Client: One feature stands out at this site: a positively charged arginine in a loop of the target, which two acidic residues of the binder reach. What surrounds it? The target is a nucleotidyltransferase from Cyanobacteriota, perhaps one domain of it, and the binder is a nanobody.
Target sequence: MSSRTWKLRVRDILIAIESIRQRTSGLTYEAFSKNETLVDSILYKYVVIGEAARQIPEEIQKLAPDVPWRLMNDIRNVIAHEYFQVRLDIVWQGIHEELPLLVEPLQHLLESEAED
Starting nanobody sequence: QVQLQESGGGLVQAGGSLRLSCAASGRTAFINRVGWFRQAPGKEREFVATIDSIGGDTYYTDSVKGRFTISRDNAKNTVYLQMNSLKPDDTAVYYCAALYSLLDPDTPDPDYDYWGQGTQVTVSS

Consultant: Counting sequentially along each chain, that arginine is the target's Arg87. In the starting model, the binder's Asp52 in CDR2 and Asp104 in CDR3 form salt bridges with it, Asn32 in CDR1 hydrogen-bonds to it, and Leu102 in CDR3 meets it backbone to backbone. Nearby, target residues such as Leu71, Ile75, Val78, Val86 and Ile90 offer a greasy surface to the binder's Phe30, Ile54, Leu102 and Leu103. The binder's Arg27 pairs with the target's Glu98. All of this, structures and binding effects alike, is calculated; none of it is measured.

Client: Take that starting nanobody as the reference. Can arginine in place of Leu103, in CDR3, be regarded as beneficial for engagement of the target?

Consultant: No, it is predicted to be detrimental. In the reference, Leu103 packs against the target's Val78, Glu82, Gln85 and Val86. With Arg103 the model no longer settles on a trustworthy placement, so any new contacts are unknown. Glu82 might seem to invite a positive charge, but the likely cost is a charged group where a greasy one sat between valines. The reference stays as it is.

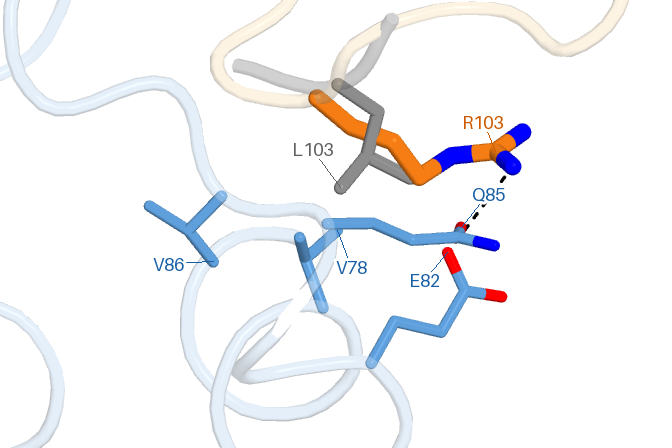
Arginine in place of Leu103, near the target's Val78, Glu82, Gln85 and Val86; the old side chain is gray, the new one orange and the target's residues blue. These views use one predicted model apiece and draw its polar contacts as dashes; the description keeps to bonds found in a majority of the models.

Client: Histidine in place of Tyr100, also in CDR3: keep or toss, binding-wise?

Consultant: Toss; predicted binding worsens. Tyr100 has a single listed partner, the target's Leu71, which it packs against. The variant has no reliable modelled pose, so what His100 does there can't be read. Histidine is smaller and more polar than tyrosine, which probably suits a leucine less well. The reference is unchanged.

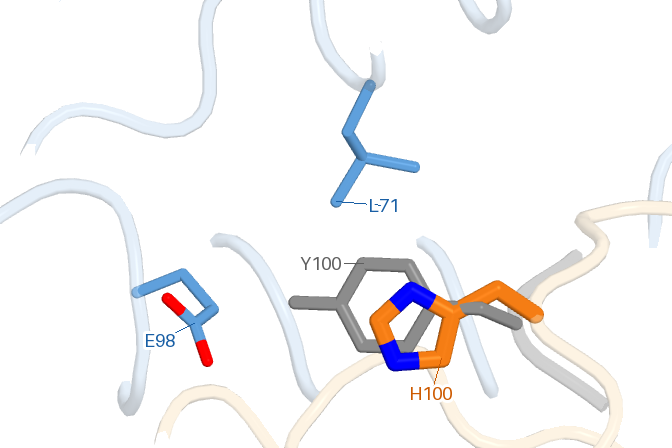
Histidine in place of Tyr100, with the target's Leu71 and Glu98.

Client: Back to position 103. With tyrosine in place of Leu103, is binding to the target tightened or loosened?

Consultant: Loosened, and by a large margin, according to the prediction. The leucine's packing on Val78, Glu82, Gln85 and Val86 is what the mutation puts at risk, and the model gives no dependable position for Tyr103. Tyrosine is aromatic but carries a polar hydroxyl, and that polarity may be what this mostly greasy spot tolerates poorly. Leu103 remains in the reference.

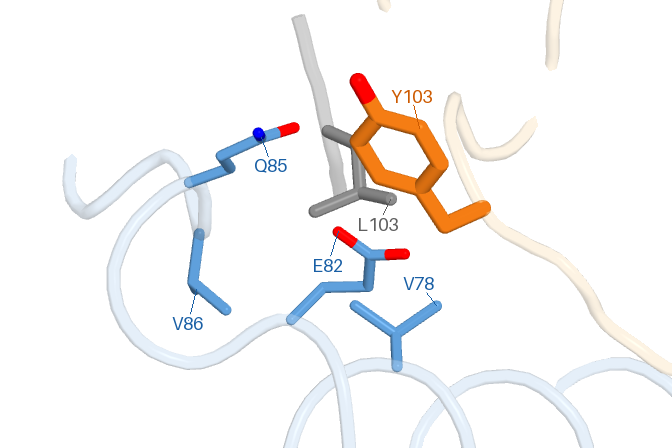
Tyrosine in place of Leu103, laid onto the earlier design's pose, with the target's Val78, Glu82, Gln85 and Val86.

Client: Does the variant with isoleucine in place of Phe30, in CDR1, gain or lose affinity for the target compared with the reference?

Consultant: It loses affinity, and the predicted drop is large. Phe30 has the broadest packing in the interface: it touches the target's Tyr46, Leu71, Ile75, Ile90, Gly94 and Glu98. Once isoleucine replaces it, the modelled pose is no longer reliable. Isoleucine is still greasy, so the loss presumably reflects its smaller size and missing aromatic ring. Phe30 stays.

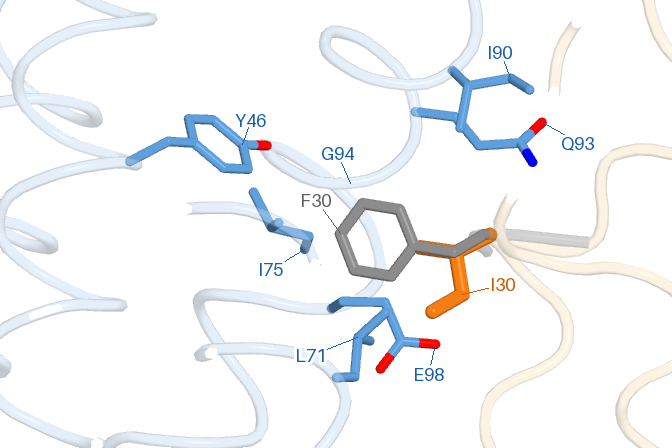
Isoleucine in place of Phe30, laid onto the earlier design's pose, with target residues including Tyr46, Leu71, Ile75 and Ile90.

Client: Can valine in place of Leu102 be regarded as beneficial? It is a small change between two greasy residues.

Consultant: No, the prediction makes it detrimental. Leu102 packs on the target's Ile75, Ile90 and Val91, while its backbone hydrogen-bonds with the backbone of Arg87. The valine variant yields no pose worth trusting. Valine keeps the greasy character but is shorter, so it probably fills the space among those target residues less well. The reference keeps Leu102.

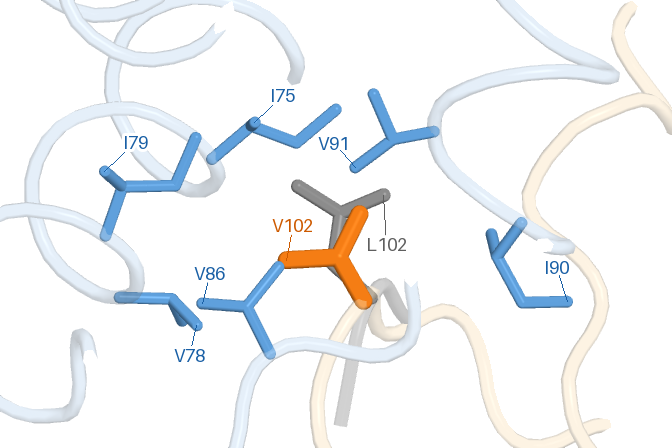
Valine in place of Leu102, near target residues including Ile75, Val86, Ile90 and Val91.

Client: Serine in place of Ile31, in CDR1: keep or toss?

Consultant: Toss; binding is predicted to worsen greatly. The contacts don't account for the size of that drop. Ile31 only grazes the target's Ile90 in the reference, so little direct contact is at stake, and the variant's own placement is too uncertain to help. Serine is smaller and polar, but how that produces so large an effect is unclear. Ile31 is retained.

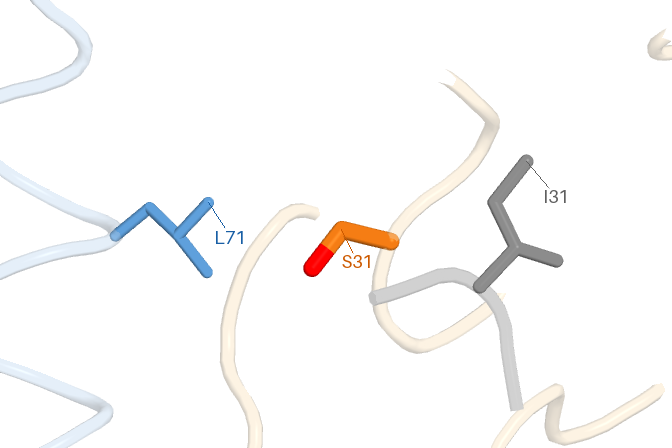
Serine in place of Ile31, with the target's Leu71.

Client: With tryptophan in place of Ser53, in CDR2, is binding tightened or loosened?

Consultant: Tightened, and by a wide margin, in the prediction. Ser53 has no steady contact with the target, and Trp53 makes only a marginal one, with Gln93. Elsewhere, Leu102 picks up packing on Val86, while Asn32 loses its hydrogen bond to Arg87. These modest shifts don't explain so large a gain. The mutation is carried forward, so the reference now has Trp53.

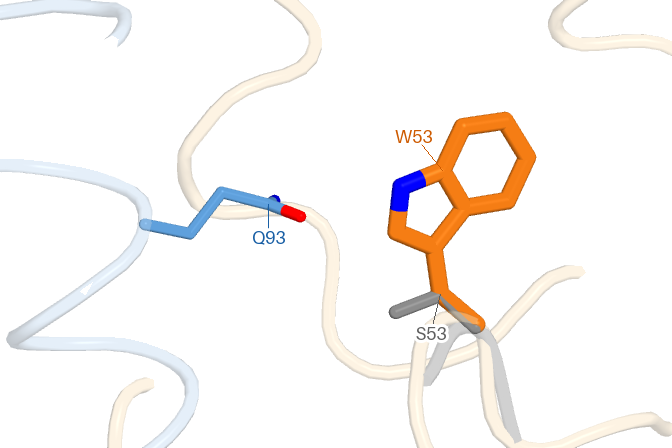
Tryptophan in place of Ser53, with the target's Gln93.

Client: Against that new reference, does glutamine in place of Ala29, in CDR1, gain or lose affinity?

Consultant: It loses affinity, with a large predicted drop. Ala29 packs on the target's Glu98, and its backbone hydrogen-bonds to Gln93. The glutamine variant has no clear modelled pose, so whether either contact survives is unknown. Glutamine is much larger than alanine, and the likeliest difficulty is finding room for it so close to the target. Ala29 stays in the reference.

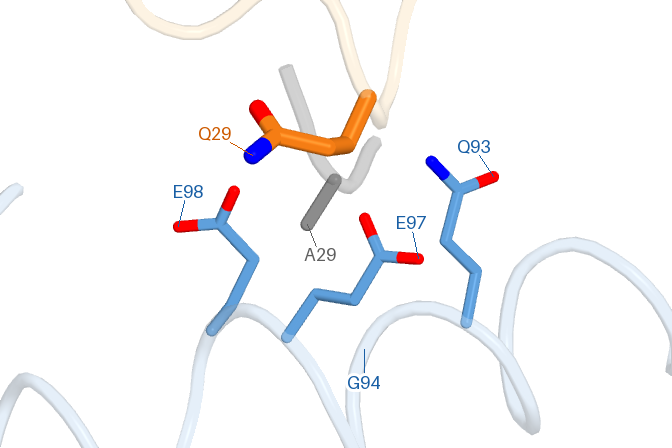
Glutamine in place of Ala29, with the target's Gln93, Gly94, Glu97 and Glu98.

Client: Now two mutations together in CDR3: threonine in place of Leu102 and histidine in place of Asp104. Can the pair be regarded as beneficial?

Consultant: No, it is predicted to be strongly detrimental. In the current reference, Leu102 packs on the target's Ile75, Val78, Ile79, Val86 and Ile90 and keeps its backbone pairing with Arg87. Asp104 packs on Arg87 and forms a salt bridge with it. Threonine is smaller and more polar than leucine, and histidine lacks aspartate's negative charge, so either change could hurt. The two aren't tested apart here, and the variant's pose is unreliable. Neither is adopted.

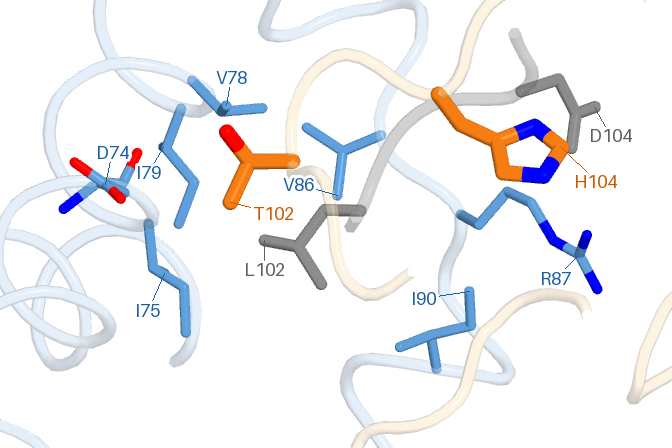
Threonine in place of Leu102 and histidine in place of Asp104, laid onto the earlier design's pose, with target residues including Ile75, Val86, Arg87 and Ile90.

Client: Another pair: histidine in place of Arg27 and phenylalanine in place of Leu103. Keep or toss?

Consultant: Either; predicted binding is about the same. Arg27 hydrogen-bonds to the backbone of the target's Asp66, packs on Pro68 and Glu98, and forms a salt bridge with Glu98. His27 holds on to all of that except the salt bridge, which becomes a hydrogen bond. Phe103 still packs on Val78, Gln85 and Val86, and exchanges Glu82 for His81 and Phe84, while Leu102 loses its packing on Val86. Since the mutations come together, a gain from one could hide a loss from the other. The reference keeps Arg27 and Leu103.

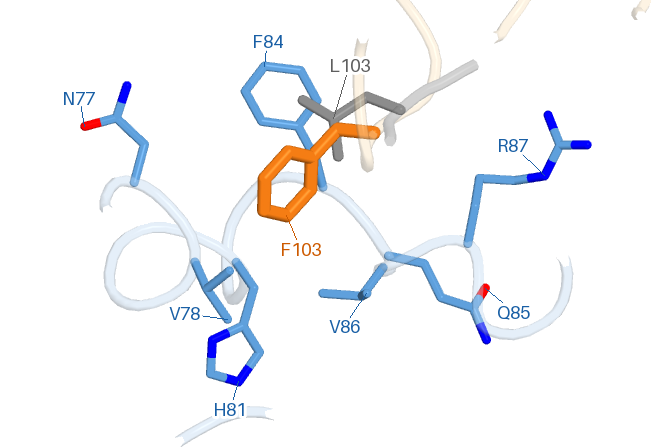
Histidine in place of Arg27 and phenylalanine in place of Leu103, seen at position 103 with target residues including Val78, His81, Phe84 and Val86.

Client: With tyrosine in place of Phe30, is binding tightened or loosened?

Consultant: Tightened, the prediction suggests. Tyr30 retains the packing on Leu71, Ile75, Ile90, Gly94 and Glu98, and where Phe30 packs on the target's Tyr46, the new residue hydrogen-bonds to it. Tyrosine is phenylalanine plus a hydroxyl, so that added hydrogen bond is the probable source of the gain. Tyr30 joins Trp53 in the reference.

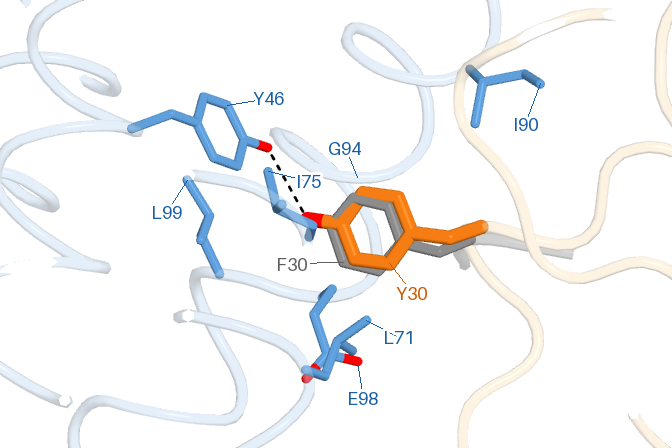
Tyrosine in place of Phe30, with target residues including Tyr46, Leu71, Ile75 and Ile90.

Client: Next, two neighbours in CDR2: leucine in place of Ile54 and threonine in place of Gly55. Does this variant gain or lose affinity?

Consultant: It gains affinity, by prediction. The contacts don't show why. Ile54 packs on the target's Asp89, Ile90 and Gln93, and Leu54 keeps only the first two. Gly55 brushes Arg87, and Thr55 brushes both Arg87 and Asp89. Leu102 also gives up packing on Val78. The gain belongs to the pair, since nothing here separates them. Both enter the reference, alongside Trp53 and Tyr30.

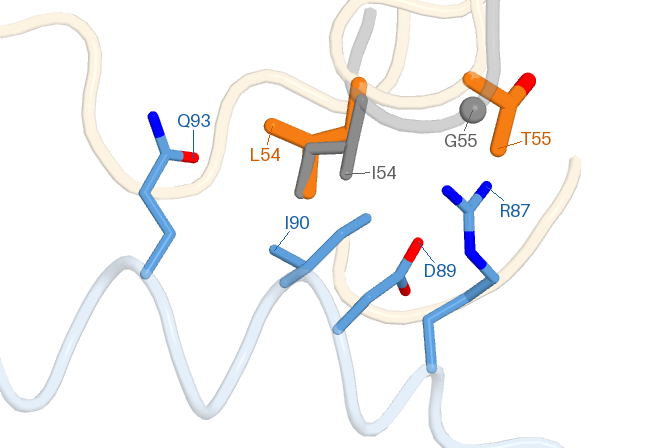
Leucine in place of Ile54 and threonine in place of Gly55, with the target's Arg87, Asp89, Ile90 and Gln93.

Client: The binder's Arg33, in CDR1, sits close to the target's Arg87, positive beside positive. Can glycine in its place be regarded as beneficial?

Consultant: No, the model predicts it to be strongly detrimental. On charge alone, removing Arg33 should relieve some repulsion, yet the prediction goes the other way. The variant has no settled pose, and the reference shows no favourable contact from Arg33 to the target that would explain the loss. Arg33 may matter within the binder itself, but that is only a possibility. It remains in the reference.

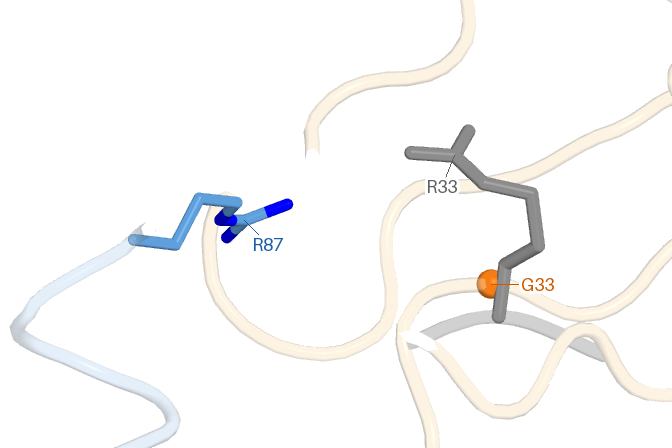
Glycine in place of Arg33, with the target's Arg87.

Client: Tyrosine in place of Leu54, the residue introduced earlier: keep or toss?

Consultant: Toss; binding is predicted to worsen. Leu54 packs on the target's Asp89 and Ile90. Tyr54 still packs on Ile90 but trades Asp89 for Gln93, so the number of partners hardly changes. The bulkier, more polar tyrosine may simply fit this spot less well than a compact greasy residue. Leu54 is kept.

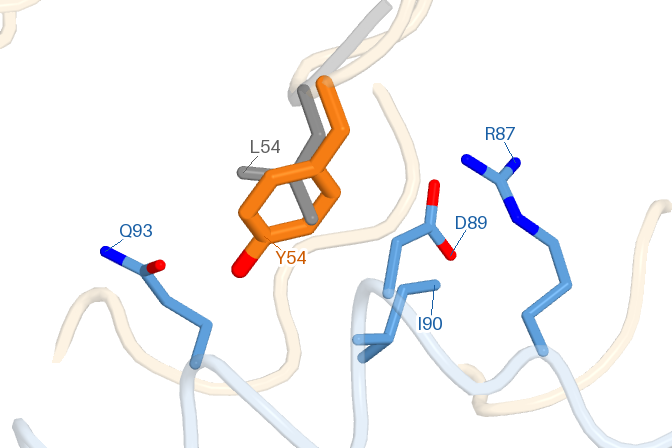
Tyrosine in place of Leu54, with the target's Arg87, Asp89, Ile90 and Gln93.

Client: Arginine in place of Leu103 again, now in the updated reference. Is binding tightened or loosened?

Consultant: Loosened, and heavily, by the model's reckoning. This time the contacts are visible. Arg103 still packs on the target's Val78, Glu82 and Gln85, and adds a salt bridge with Glu82 and a hydrogen bond to Gln85. Even so, Leu102 loses its packing on Val86, and Arg33 is no longer close to Arg87. The polar gains apparently don't repay the burial of a charged side chain where leucine sat. Leu103 stays.

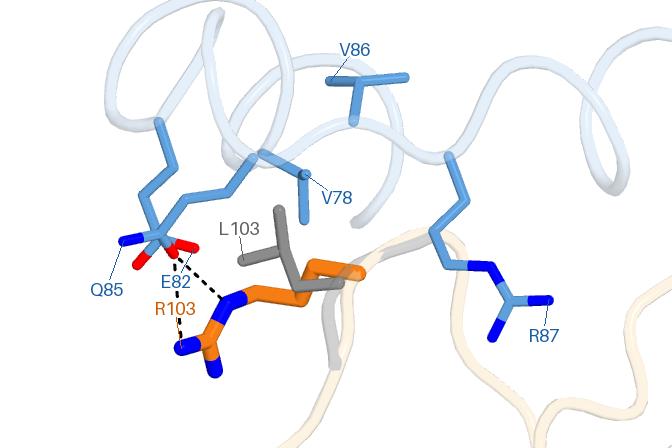
Arginine in place of Leu103 in the updated design, with the target's Val78, Glu82, Gln85, Val86 and Arg87.

Client: Does glutamine in place of Arg33, polar but uncharged, gain or lose affinity?

Consultant: It loses affinity, and the predicted loss is large. As with glycine, the like charge near the target's Arg87 is gone and no dependable pose replaces it. Glutamine is closer to arginine in size than glycine is, so bulk alone doesn't seem to be what position 33 needs. The contacts leave the reason open. The reference keeps Arg33.

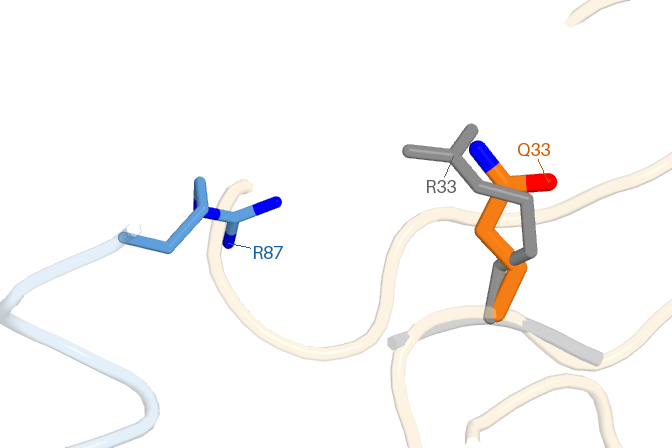
Glutamine in place of Arg33, laid onto the earlier design's pose, with the target's Arg87.

Client: Can phenylalanine in place of Tyr30, which restores the original residue, be regarded as beneficial in the present reference?

Consultant: No, it is predicted to be detrimental. Phe30 keeps all the packing of Tyr30, on Tyr46, Leu71, Ile75, Ile90, Gly94 and Glu98. What disappears is the hydrogen bond to the target's Tyr46, so the hydroxyl again looks like the useful part. Tyr30 stays.

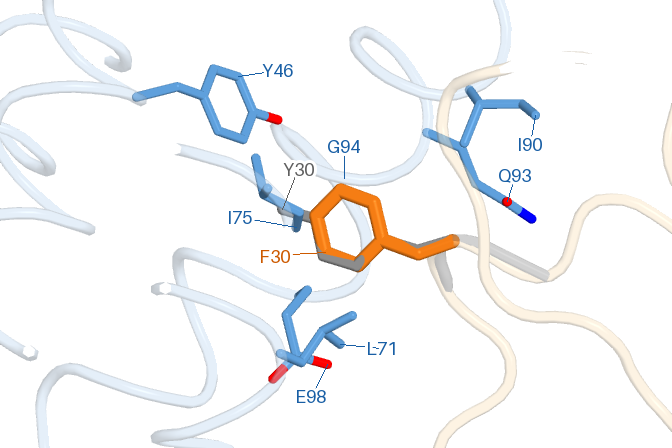
Phenylalanine in place of Tyr30, with target residues including Tyr46, Leu71, Ile75 and Ile90.

Client: Lysine in place of Leu103: keep or toss?

Consultant: Toss; predicted binding worsens greatly. Leu103 packs on the target's Val78, Glu82 and Gln85, and the lysine variant has no convincing pose to compare with it. Lysine, like arginine, could in principle pair with Glu82, but it too brings a charge to a spot that seems to favour a greasy side chain. The reference is unchanged.

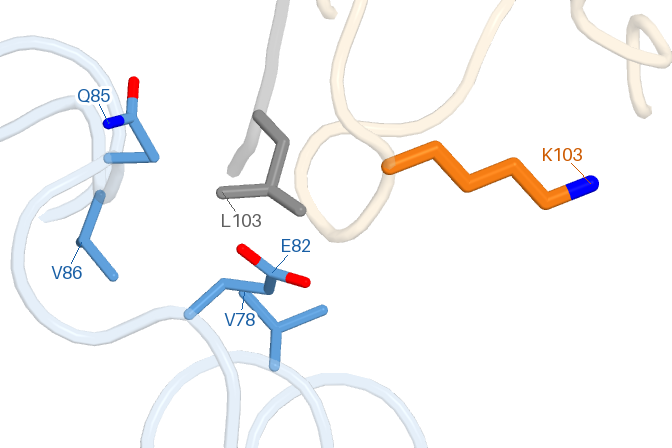
Lysine in place of Leu103, laid onto the earlier design's pose, with the target's Val78, Glu82, Gln85 and Val86.

Client: Which design is the overall best, then, and how does it differ from the start?

Consultant: It is the reference as it now stands, with Tyr30, Trp53, Leu54 and Thr55. It is predicted to bind far better than the starting nanobody, and its modelled interface is a confident one. Whether it binds in reality is unknown.
Final nanobody sequence: QVQLQESGGGLVQAGGSLRLSCAASGRTAYINRVGWFRQAPGKEREFVATIDWLTGDTYYTDSVKGRFTISRDNAKNTVYLQMNSLKPDDTAVYYCAALYSLLDPDTPDPDYDYWGQGTQVTVSS

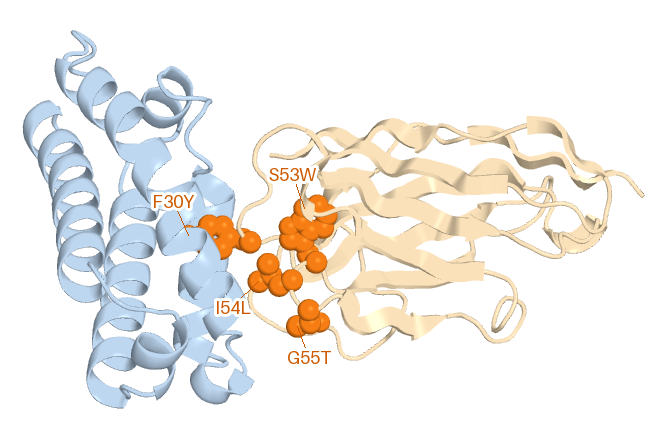
The whole final complex, with the target in pale blue, the binder in pale orange and the side chains that differ from the start as orange spheres.

Client: What does this target want from a binder?

Consultant: The predictions favor a greasy core with charges placed around it. At position 30, they favor an aromatic ring with a hydroxyl: tyrosine packs broadly and hydrogen-bonds to the target's Tyr46, phenylalanine does less well, and isoleucine does far worse. At 102, leucine suits the surface around Ile75 and Ile90; valine is worse, and threonine fares badly, though only alongside a change at 104. At 103, leucine is favored over arginine, lysine and tyrosine, and a salt bridge to Glu82 doesn't rescue arginine. Phenylalanine may be tolerated there, but it is tested only together with histidine at 27.

Around the target's Arg87, the final model keeps salt bridges from Asp52 and Asp104, so negative charge is the sensible choice at both, although Asp52 is never varied and Asp104 only as part of a pair. Arg27 has a matching partner in Glu98, and histidine there may be acceptable, with the same doubt about pairing.

Some preferences are clear in outcome but not in cause. Trp53 helps greatly with little contact, Ile31 and Arg33 resist the replacements tried, and Leu54 with Thr55 helps only as a tested pair, though tyrosine at 54 is worse than leucine. Small Ala29 is favored over glutamine. Tyr100 is favored over histidine in the starting design, but it is not among the final model's listed contacts.

What to avoid, then, is charge at 103, a shortened side chain at 102, loss of the ring at 30, and the assumption that a residue with few visible contacts is free to change.